Editing a minibinder against RimI

The target is the bacterial ribosomal protein S18 acetylase RimI.

Target sequence: MQITYRLMTIEDYEEAYDLWIKCGNGLNDKDDSREGIEKYLKRNPTTSFVAVCEGKVVGVILCGHDGRRGIIQHACVSPDHRREGIGAKIVELALDALKAEGINKVLLVAFKKNEGGNAFWESQGFTLRDDLNYRNKALAEMVRIDPDYVKE

Starting binder: MSAQEELGEIYKRFEREIREAIREGDVERFIKSIFKAAEEAYELFQRHGINVKLSTLGRFFLITAMSLLPEALAQ

This is the structural model for those sequences.
Amino acid sequence: MQITYRLMTIEDYEEAYDLWIKCGNGLNDKDDSREGIEKYLKRNPTTSFVAVCEGKVVGVILCGHDGRRGIIQHACVSPDHRREGIGAKIVELALDALKAEGINKVLLVAFKKNEGGNAFWESQGFTLRDDLNYRNKALAEMVRIDPDYVKE
Amino acid sequence: MSAQEELGEIYKRFEREIREAIREGDVERFIKSIFKAAEEAYELFQRHGINVKLSTLGRFFLITAMSLLPEALAQ
Repeated sequence: MQITYRLMTIEDYEEAYDLWIKCGNGLNDKDDSREGIEKYLKRNPTTSFVAVCEGKVVGVILCGHDGRRGIIQHACVSPDHRREGIGAKIVELALDALKAEGINKVLLVAFKKNEGGNAFWESQGFTLRDDLNYRNKALAEMVRIDPDYVKE
Repeated sequence: MSAQEELGEIYKRFEREIREAIREGDVERFIKSIFKAAEEAYELFQRHGINVKLSTLGRFFLITAMSLLPEALAQ
């Protein structure tokens, strides 16, 4: 089985979105719309990657930076392709791309109940900070699309 | 054509060229395709005010090309 890695483009949106739903990423109807993702890729064109197998997107990492800090927004590997090293590879590509732009640190958030995802991030050297509060504020009306395990 | 659509087209042409070069055993075509795609992407990003090194783009396209090499080359 051959896995191809390349920069994400907006043509990957529909498949990436389906993967994010399957992986239980937290989404909303504004930022994660096609228009929202295209806007993000326009500002961050060199730091998001896809893994493709037999013409289908099987892994995706949406990543960018603000000139100071890198942020992994969403990352997912198809459940059907786990344990093939795809996750580690797309993370490596994103981190290398951030380093090439002079970024020294990258952050992410994951739902506490996402045990598999949190174990993966720990294995990749992402250190948990349990001494911080995460806060956000909505600047527009939007609909949250939370995974089932969070709602319960 | 938006920048993101044009980048997608660059990748489509590139992957076709690389697969054909591998099928034909054409090393020169393989190498030239990597440089051409990197240059096309570089010029695209420059038109949009996005500063990324040509060498960085070259590495991205090299990674894609290497991932397309068949496992048969290992035997």

Every structure and binding effect described here is computed, not measured.

The first variant is Y11W, in binder helix 1, where the tyrosine rests against target R6 and L7 and hydrogen-bonds to that leucine's backbone. Predicted affinity falls, and the starting design remains the incumbent. The variant has no reliable pose, perhaps because the larger indole cannot fit the same way against this target strand.

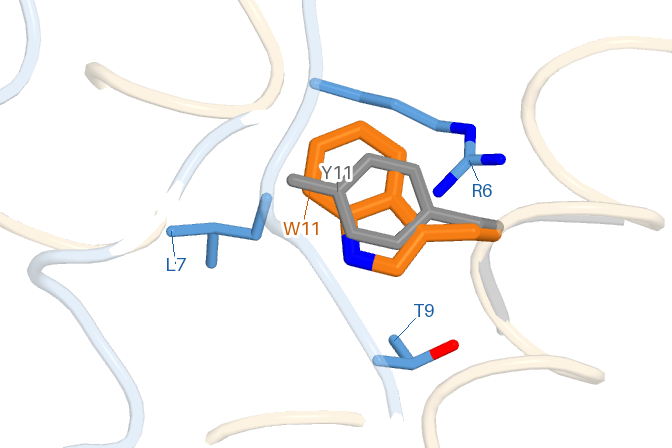
Y11W with target R6, L7 and T9, showing the old side chain in gray, the new one in orange and target residues in blue. Each close-up shows one of several predicted models, with close polar atoms joined by dashes; a bond that most other predictions lack is treated as absent in the text.

F45Y adds a hydroxyl to a ring in binder helix 2 that lies against target loop residues P45 and T46. The edit is predicted to be harmful and is dropped. Placement of the binder becomes uncertain; the hydroxyl may lack room or a hydrogen-bond partner.

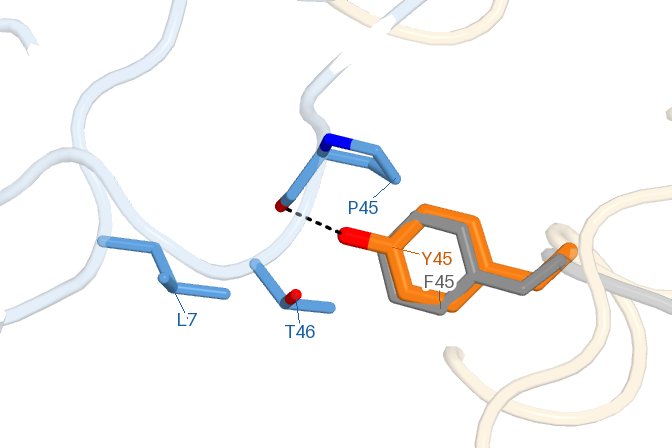
F45Y with target L7, P45 and T46.

F60W enlarges a residue in binder helix 3 that contacts target L7, F49 and A97. Predicted binding is weaker, so the incumbent stays. No dependable pose emerges, and crowding of this hydrophobic patch is a possible cause.

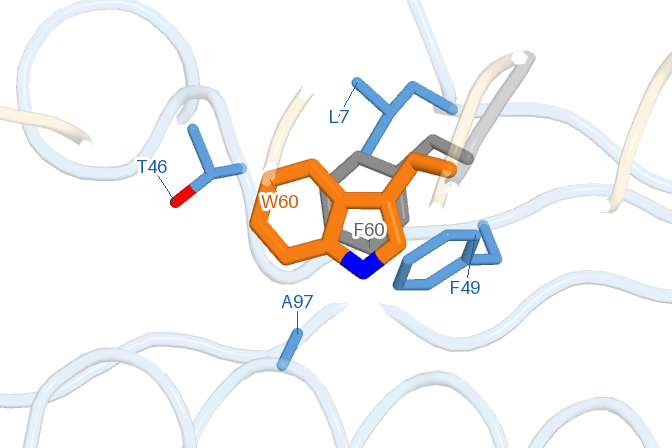
F60W with target L7, T46, F49 and A97.

F60N replaces the same ring, with its three target neighbors, by a small amide. Predicted affinity increases, and this variant becomes the incumbent. N60 touches only target L7, but binder T56 now meets target T46, and binder S67 hydrogen-bonds to the backbone of target Y5. Less bulk may let helix 3 settle better along the target.

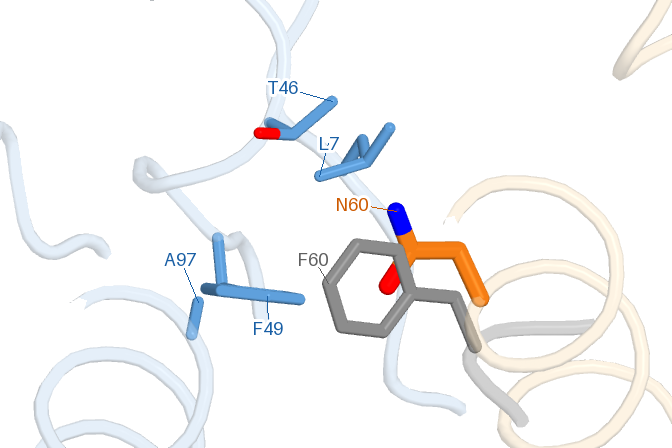
F60N with target L7, T46, F49 and A97.

L73R changes a leucine near the end of binder helix 3 that has no lasting contact with the target. The edit is predicted to be helpful and is carried forward. Arginine makes no lasting contact either. A charged residue generally suits an exposed position, but the interface does not explain the gain.

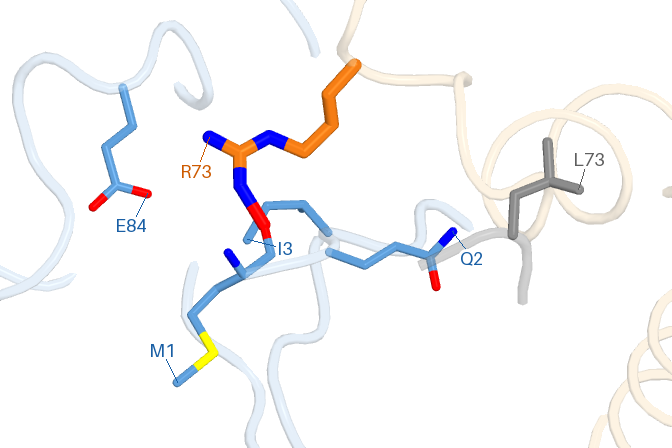
L73R with target M1, Q2, I3 and E84, the old binder superimposed on the new pose.

L7F+E15Q alters two residues in binder helix 1: L7 leans on target T9, and E15 forms a salt bridge with target R6. Predicted affinity falls sharply, and neither edit is kept. The variant has no trustworthy pose. Added bulk or the missing charge could be responsible, and the two cannot be separated.

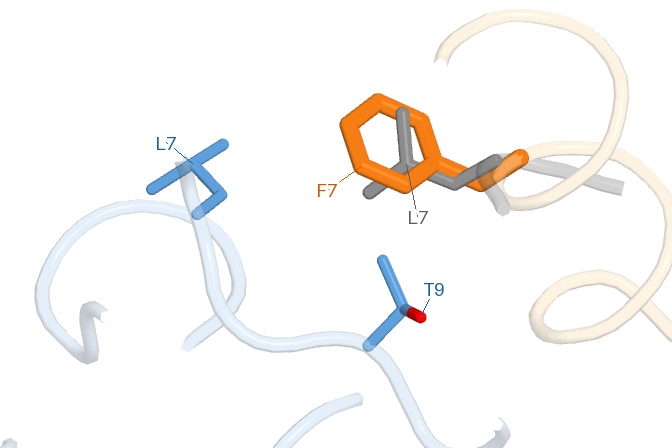
L7F with target L7 and T9, the variant superimposed on the earlier design's pose.

L69F is in binder helix 3, where the leucine's backbone hydrogen-bonds to target Q2. Predicted binding is weaker, and the incumbent holds. F69 only grazes Q2. Binder Q4 gains a hydrogen bond to the backbone of target L41, and binder N60 trades target L7 for F49, while binder I50 loses target K42 and binder T56 loses target T46. These scattered changes suggest that the whole binder shifts.

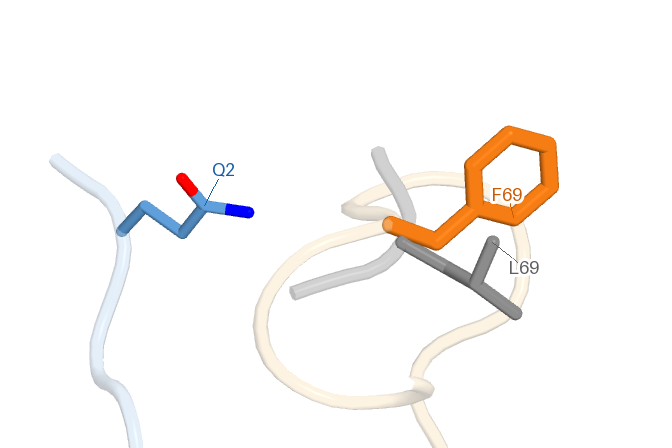
L69F with target Q2.

I50L moves a side-chain branch in a binder loop, where the isoleucine sits against target K42 and P45. Predicted affinity decreases, and the edit is discarded. Leucine reaches only P45. As the two residues are similarly hydrophobic, shape is the likelier cause.

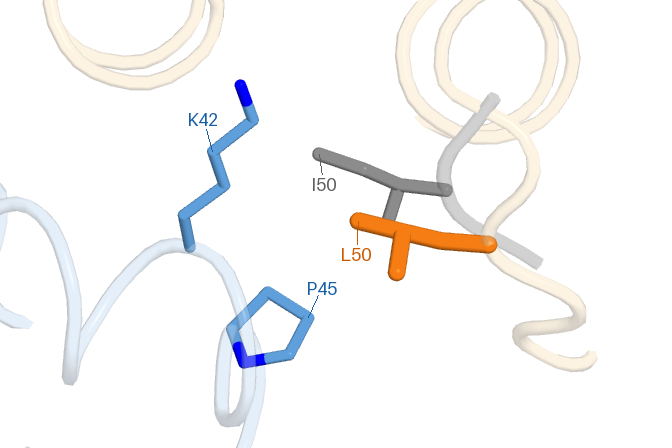
I50L with target K42 and P45.

S2H+I50M changes that isoleucine, which touches target K42 and P45, along with binder S2, an N-terminal residue hydrogen-bonded to target E38. The pair is predicted to be harmful and is set aside. Histidine keeps the hydrogen bond and methionine keeps both neighbors, so the contacts do not account for the loss.

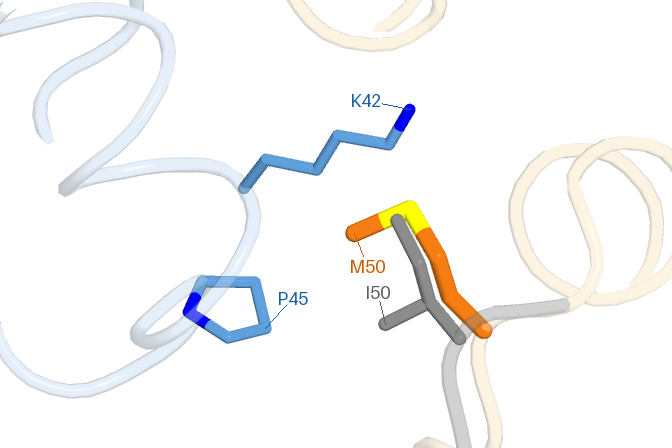
I50M with target K42 and P45.

I18A+F35E+A74S edits one residue in each binder helix, none in steady contact with the target. Predicted affinity rises, and all three edits enter the incumbent. The new residues also stay clear of the target, and binder I50 loses target K42. An indirect effect through the binder's fold or surface is plausible, but no single edit can be credited.

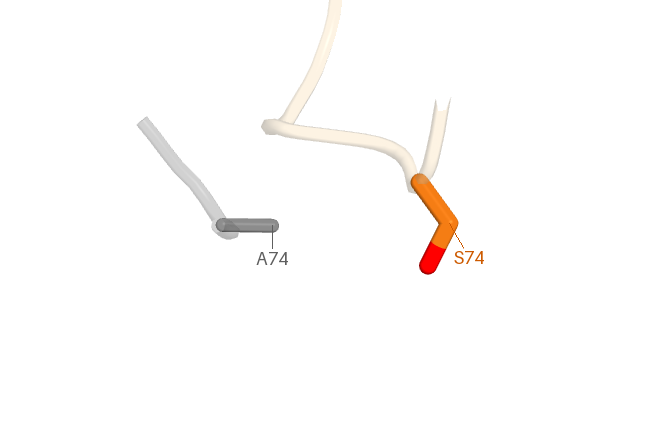
A74S with the old binder superimposed on the new pose and no target residue close enough to draw.

L7K+L69I replaces binder L7, which lies on target T9, and binder L69, whose backbone bonds to target Q2. Predicted binding is much weaker, leaving the incumbent in place. The pose becomes unreliable. Lysine brings charge into a packing site, and beta-branched isoleucine is less suited to a helix than leucine, so either could contribute.

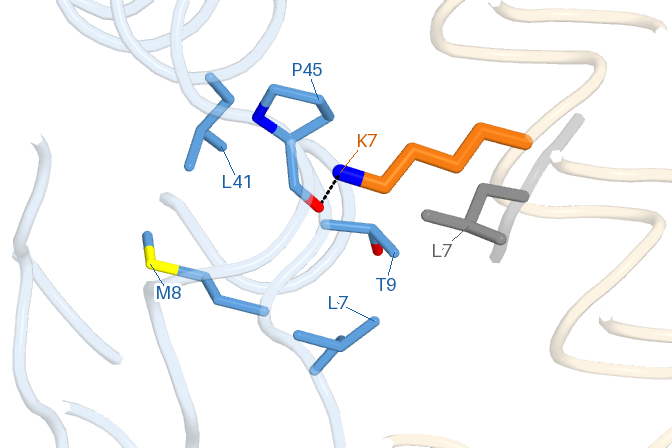
L7K with target L7, M8, T9, L41 and P45.

L68Q makes a residue in binder helix 3 polar; the leucine contacts target T4 and hydrogen-bonds through its backbone to target Q2. Predicted affinity decreases steeply, and the leucine stays. No convincing pose is found. Glutamine has the same backbone, which points to the nonpolar side chain as important, either against T4 or within the binder.

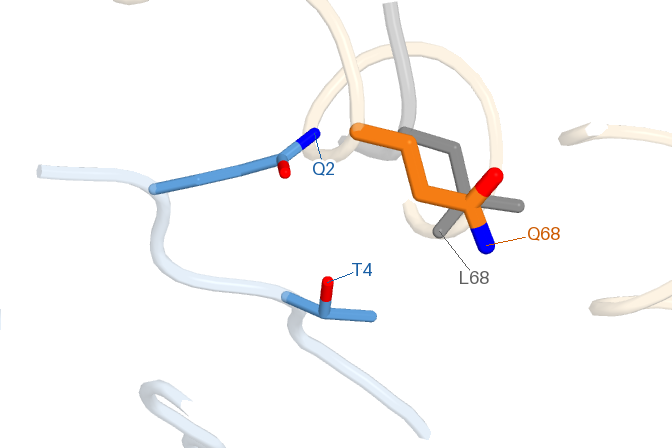
L68Q with target Q2 and T4.

S2E+S67F replaces two binder serines. S2 hydrogen-bonds to target E38, while S67, in helix 3, touches target T4 and hydrogen-bonds with target Q2 and the backbone of target Y5. The pair is predicted to be very harmful and is dropped. The binder has no well-defined placement. Glutamate could repel E38, and phenylalanine adds bulk while removing a hydroxyl beside the target strand, though neither effect is isolated.

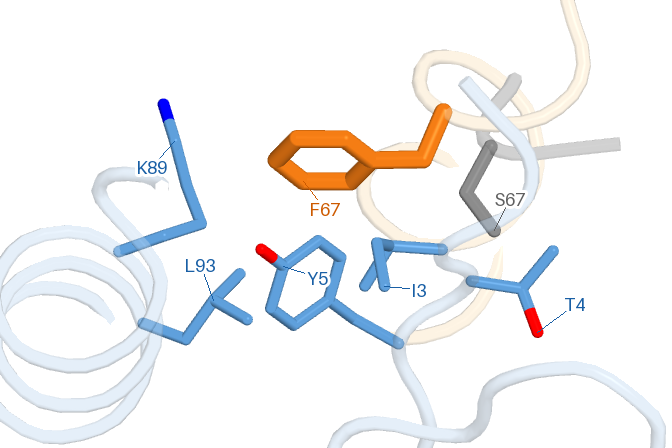
S67F with target I3, T4, Y5, K89 and L93.

F61A+P70E falls in binder helix 3, where F61 has no persistent target contact and P70 just brushes target Q2. Predicted binding is stronger, making this the incumbent. A61 and E70 engage the target no more than their predecessors, but binder I63 now meets target F49, and binder E71 meets target T4. Hydrogen bonds are lost from binder Y11 to the backbone of target L7, and from the backbones of binder S67 and L68 to target Q2. Removing a helix-disrupting proline and a bulky ring may reseat the helix, though the share of each is unknown.

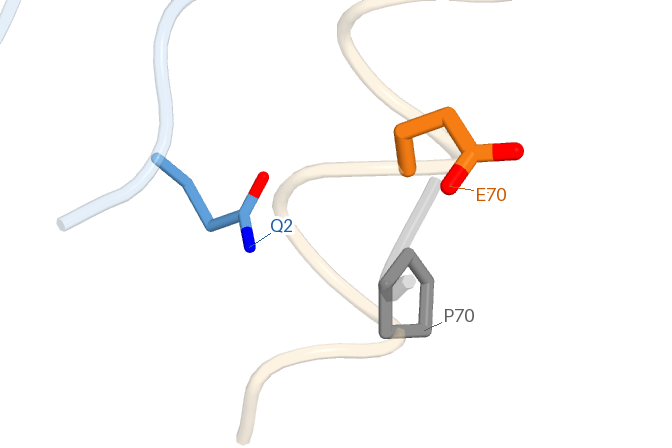
P70E with target Q2.

Q4N+N60A+S74A trims three binder side chains. Q4, in helix 1, contacts target I10, E38 and L41 and hydrogen-bonds to the I10 backbone; N60 touches target L7, and S74 by now touches target Q2. Predicted affinity falls, and the incumbent is unchanged. Both alanines keep their contacts, but N4 loses the hydrogen bond and E38, and binder Y11 loses target L7. Asparagine's shorter reach is a plausible cause, although the other edits may contribute.

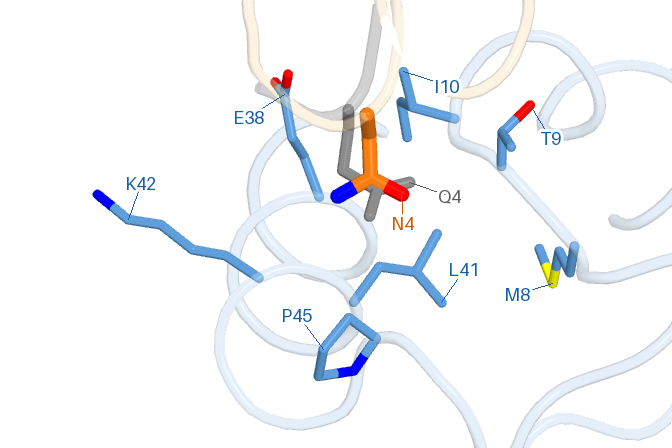
Q4N with target M8, T9, I10, E38, L41, K42 and P45.

Y11F removes the hydroxyl from the binder tyrosine lying against target R6 and L7. The edit is predicted to be harmful and is not retained. F11 holds no stable target contact. Together with Y11W, this suggests that the site prefers tyrosine's particular shape and polar tip, even though the incumbent already lacks the hydrogen bond to target L7.

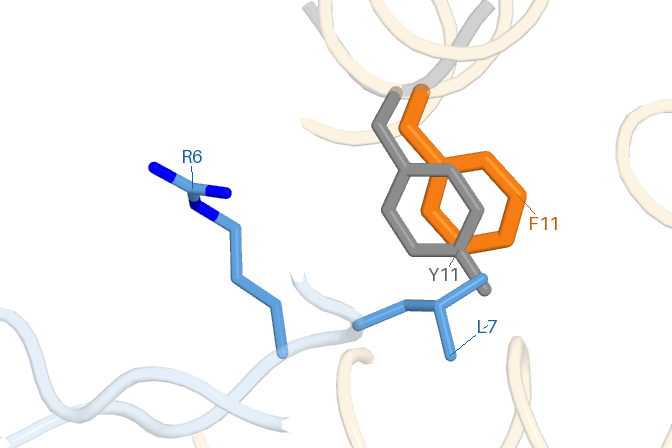
Y11F with target R6 and L7.

R59K+E71R changes two residues in binder helix 3: R59 rests against target D96, and E71 against target Q2 and T4. Predicted affinity decreases greatly, so the incumbent stands. The pose is no longer reliable. Lysine keeps the charge but lacks arginine's broad guanidinium group, while E71R reverses a charge; either or both may matter.

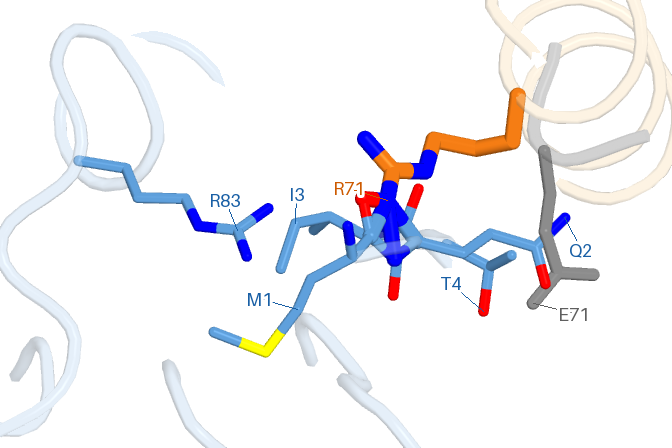
E71R with target M1, Q2, I3, T4 and R83.

The best design overall carries I18A+F35E+F60N+F61A+P70E+L73R+A74S. Its modelled interface is confident, and its predicted binding is much stronger than that of the starting design.

Final binder: MSAQEELGEIYKRFEREAREAIREGDVERFIKSIEKAAEEAYELFQRHGINVKLSTLGRNALITAMSLLEEARSQ

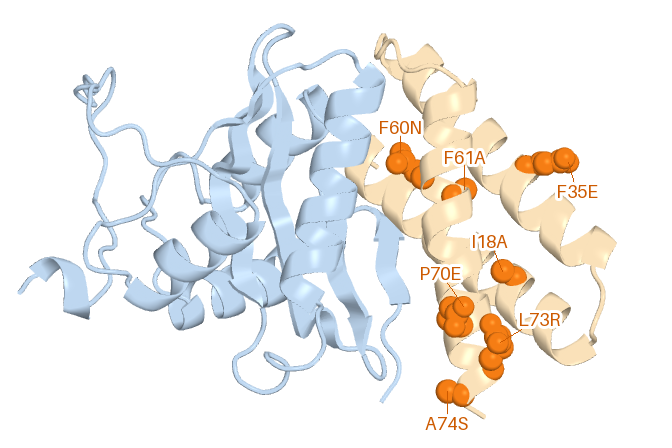
The final complex, with the target in pale blue, the binder in pale orange and side chains that differ from the start as orange spheres.

The predictions favor a binder that lays two helices along the target's N-terminal stretch, from Q2 to E11. In binder helix 1, they favor Q4 reaching the backbone of target I10, leucine at 7 against target T9, and tyrosine at 11 against target R6 and L7. Binder K12 and E15 supply opposite charges to target E11 and R6, and binder S2 hydrogen-bonds to target E38. Nonpolar binder F45, I50 and V52 cover target P45, K42 and T46, respectively.

In binder helix 3, the predictions favor asparagine over a large ring at 60, with I63 covering target F49 and L93. The small hydroxyl-bearing T64 and S67 of the binder bond to the backbone of target Y5, and nonpolar binder L68 rests on target T4. Binder R59 lies by target D96, and binder E71 by target Q2 and T4. Several of these preferences rest only on modelled contacts or combined edits.

The predictions argue against larger rings at binder positions 11, 45 and 60, phenylalanine at 11 or 69, leucine at 50 and glutamine at 68. Apart from F60N, the predicted gains come from residues with little or no target contact, and they mostly replace hydrophobic side chains with smaller or more polar ones.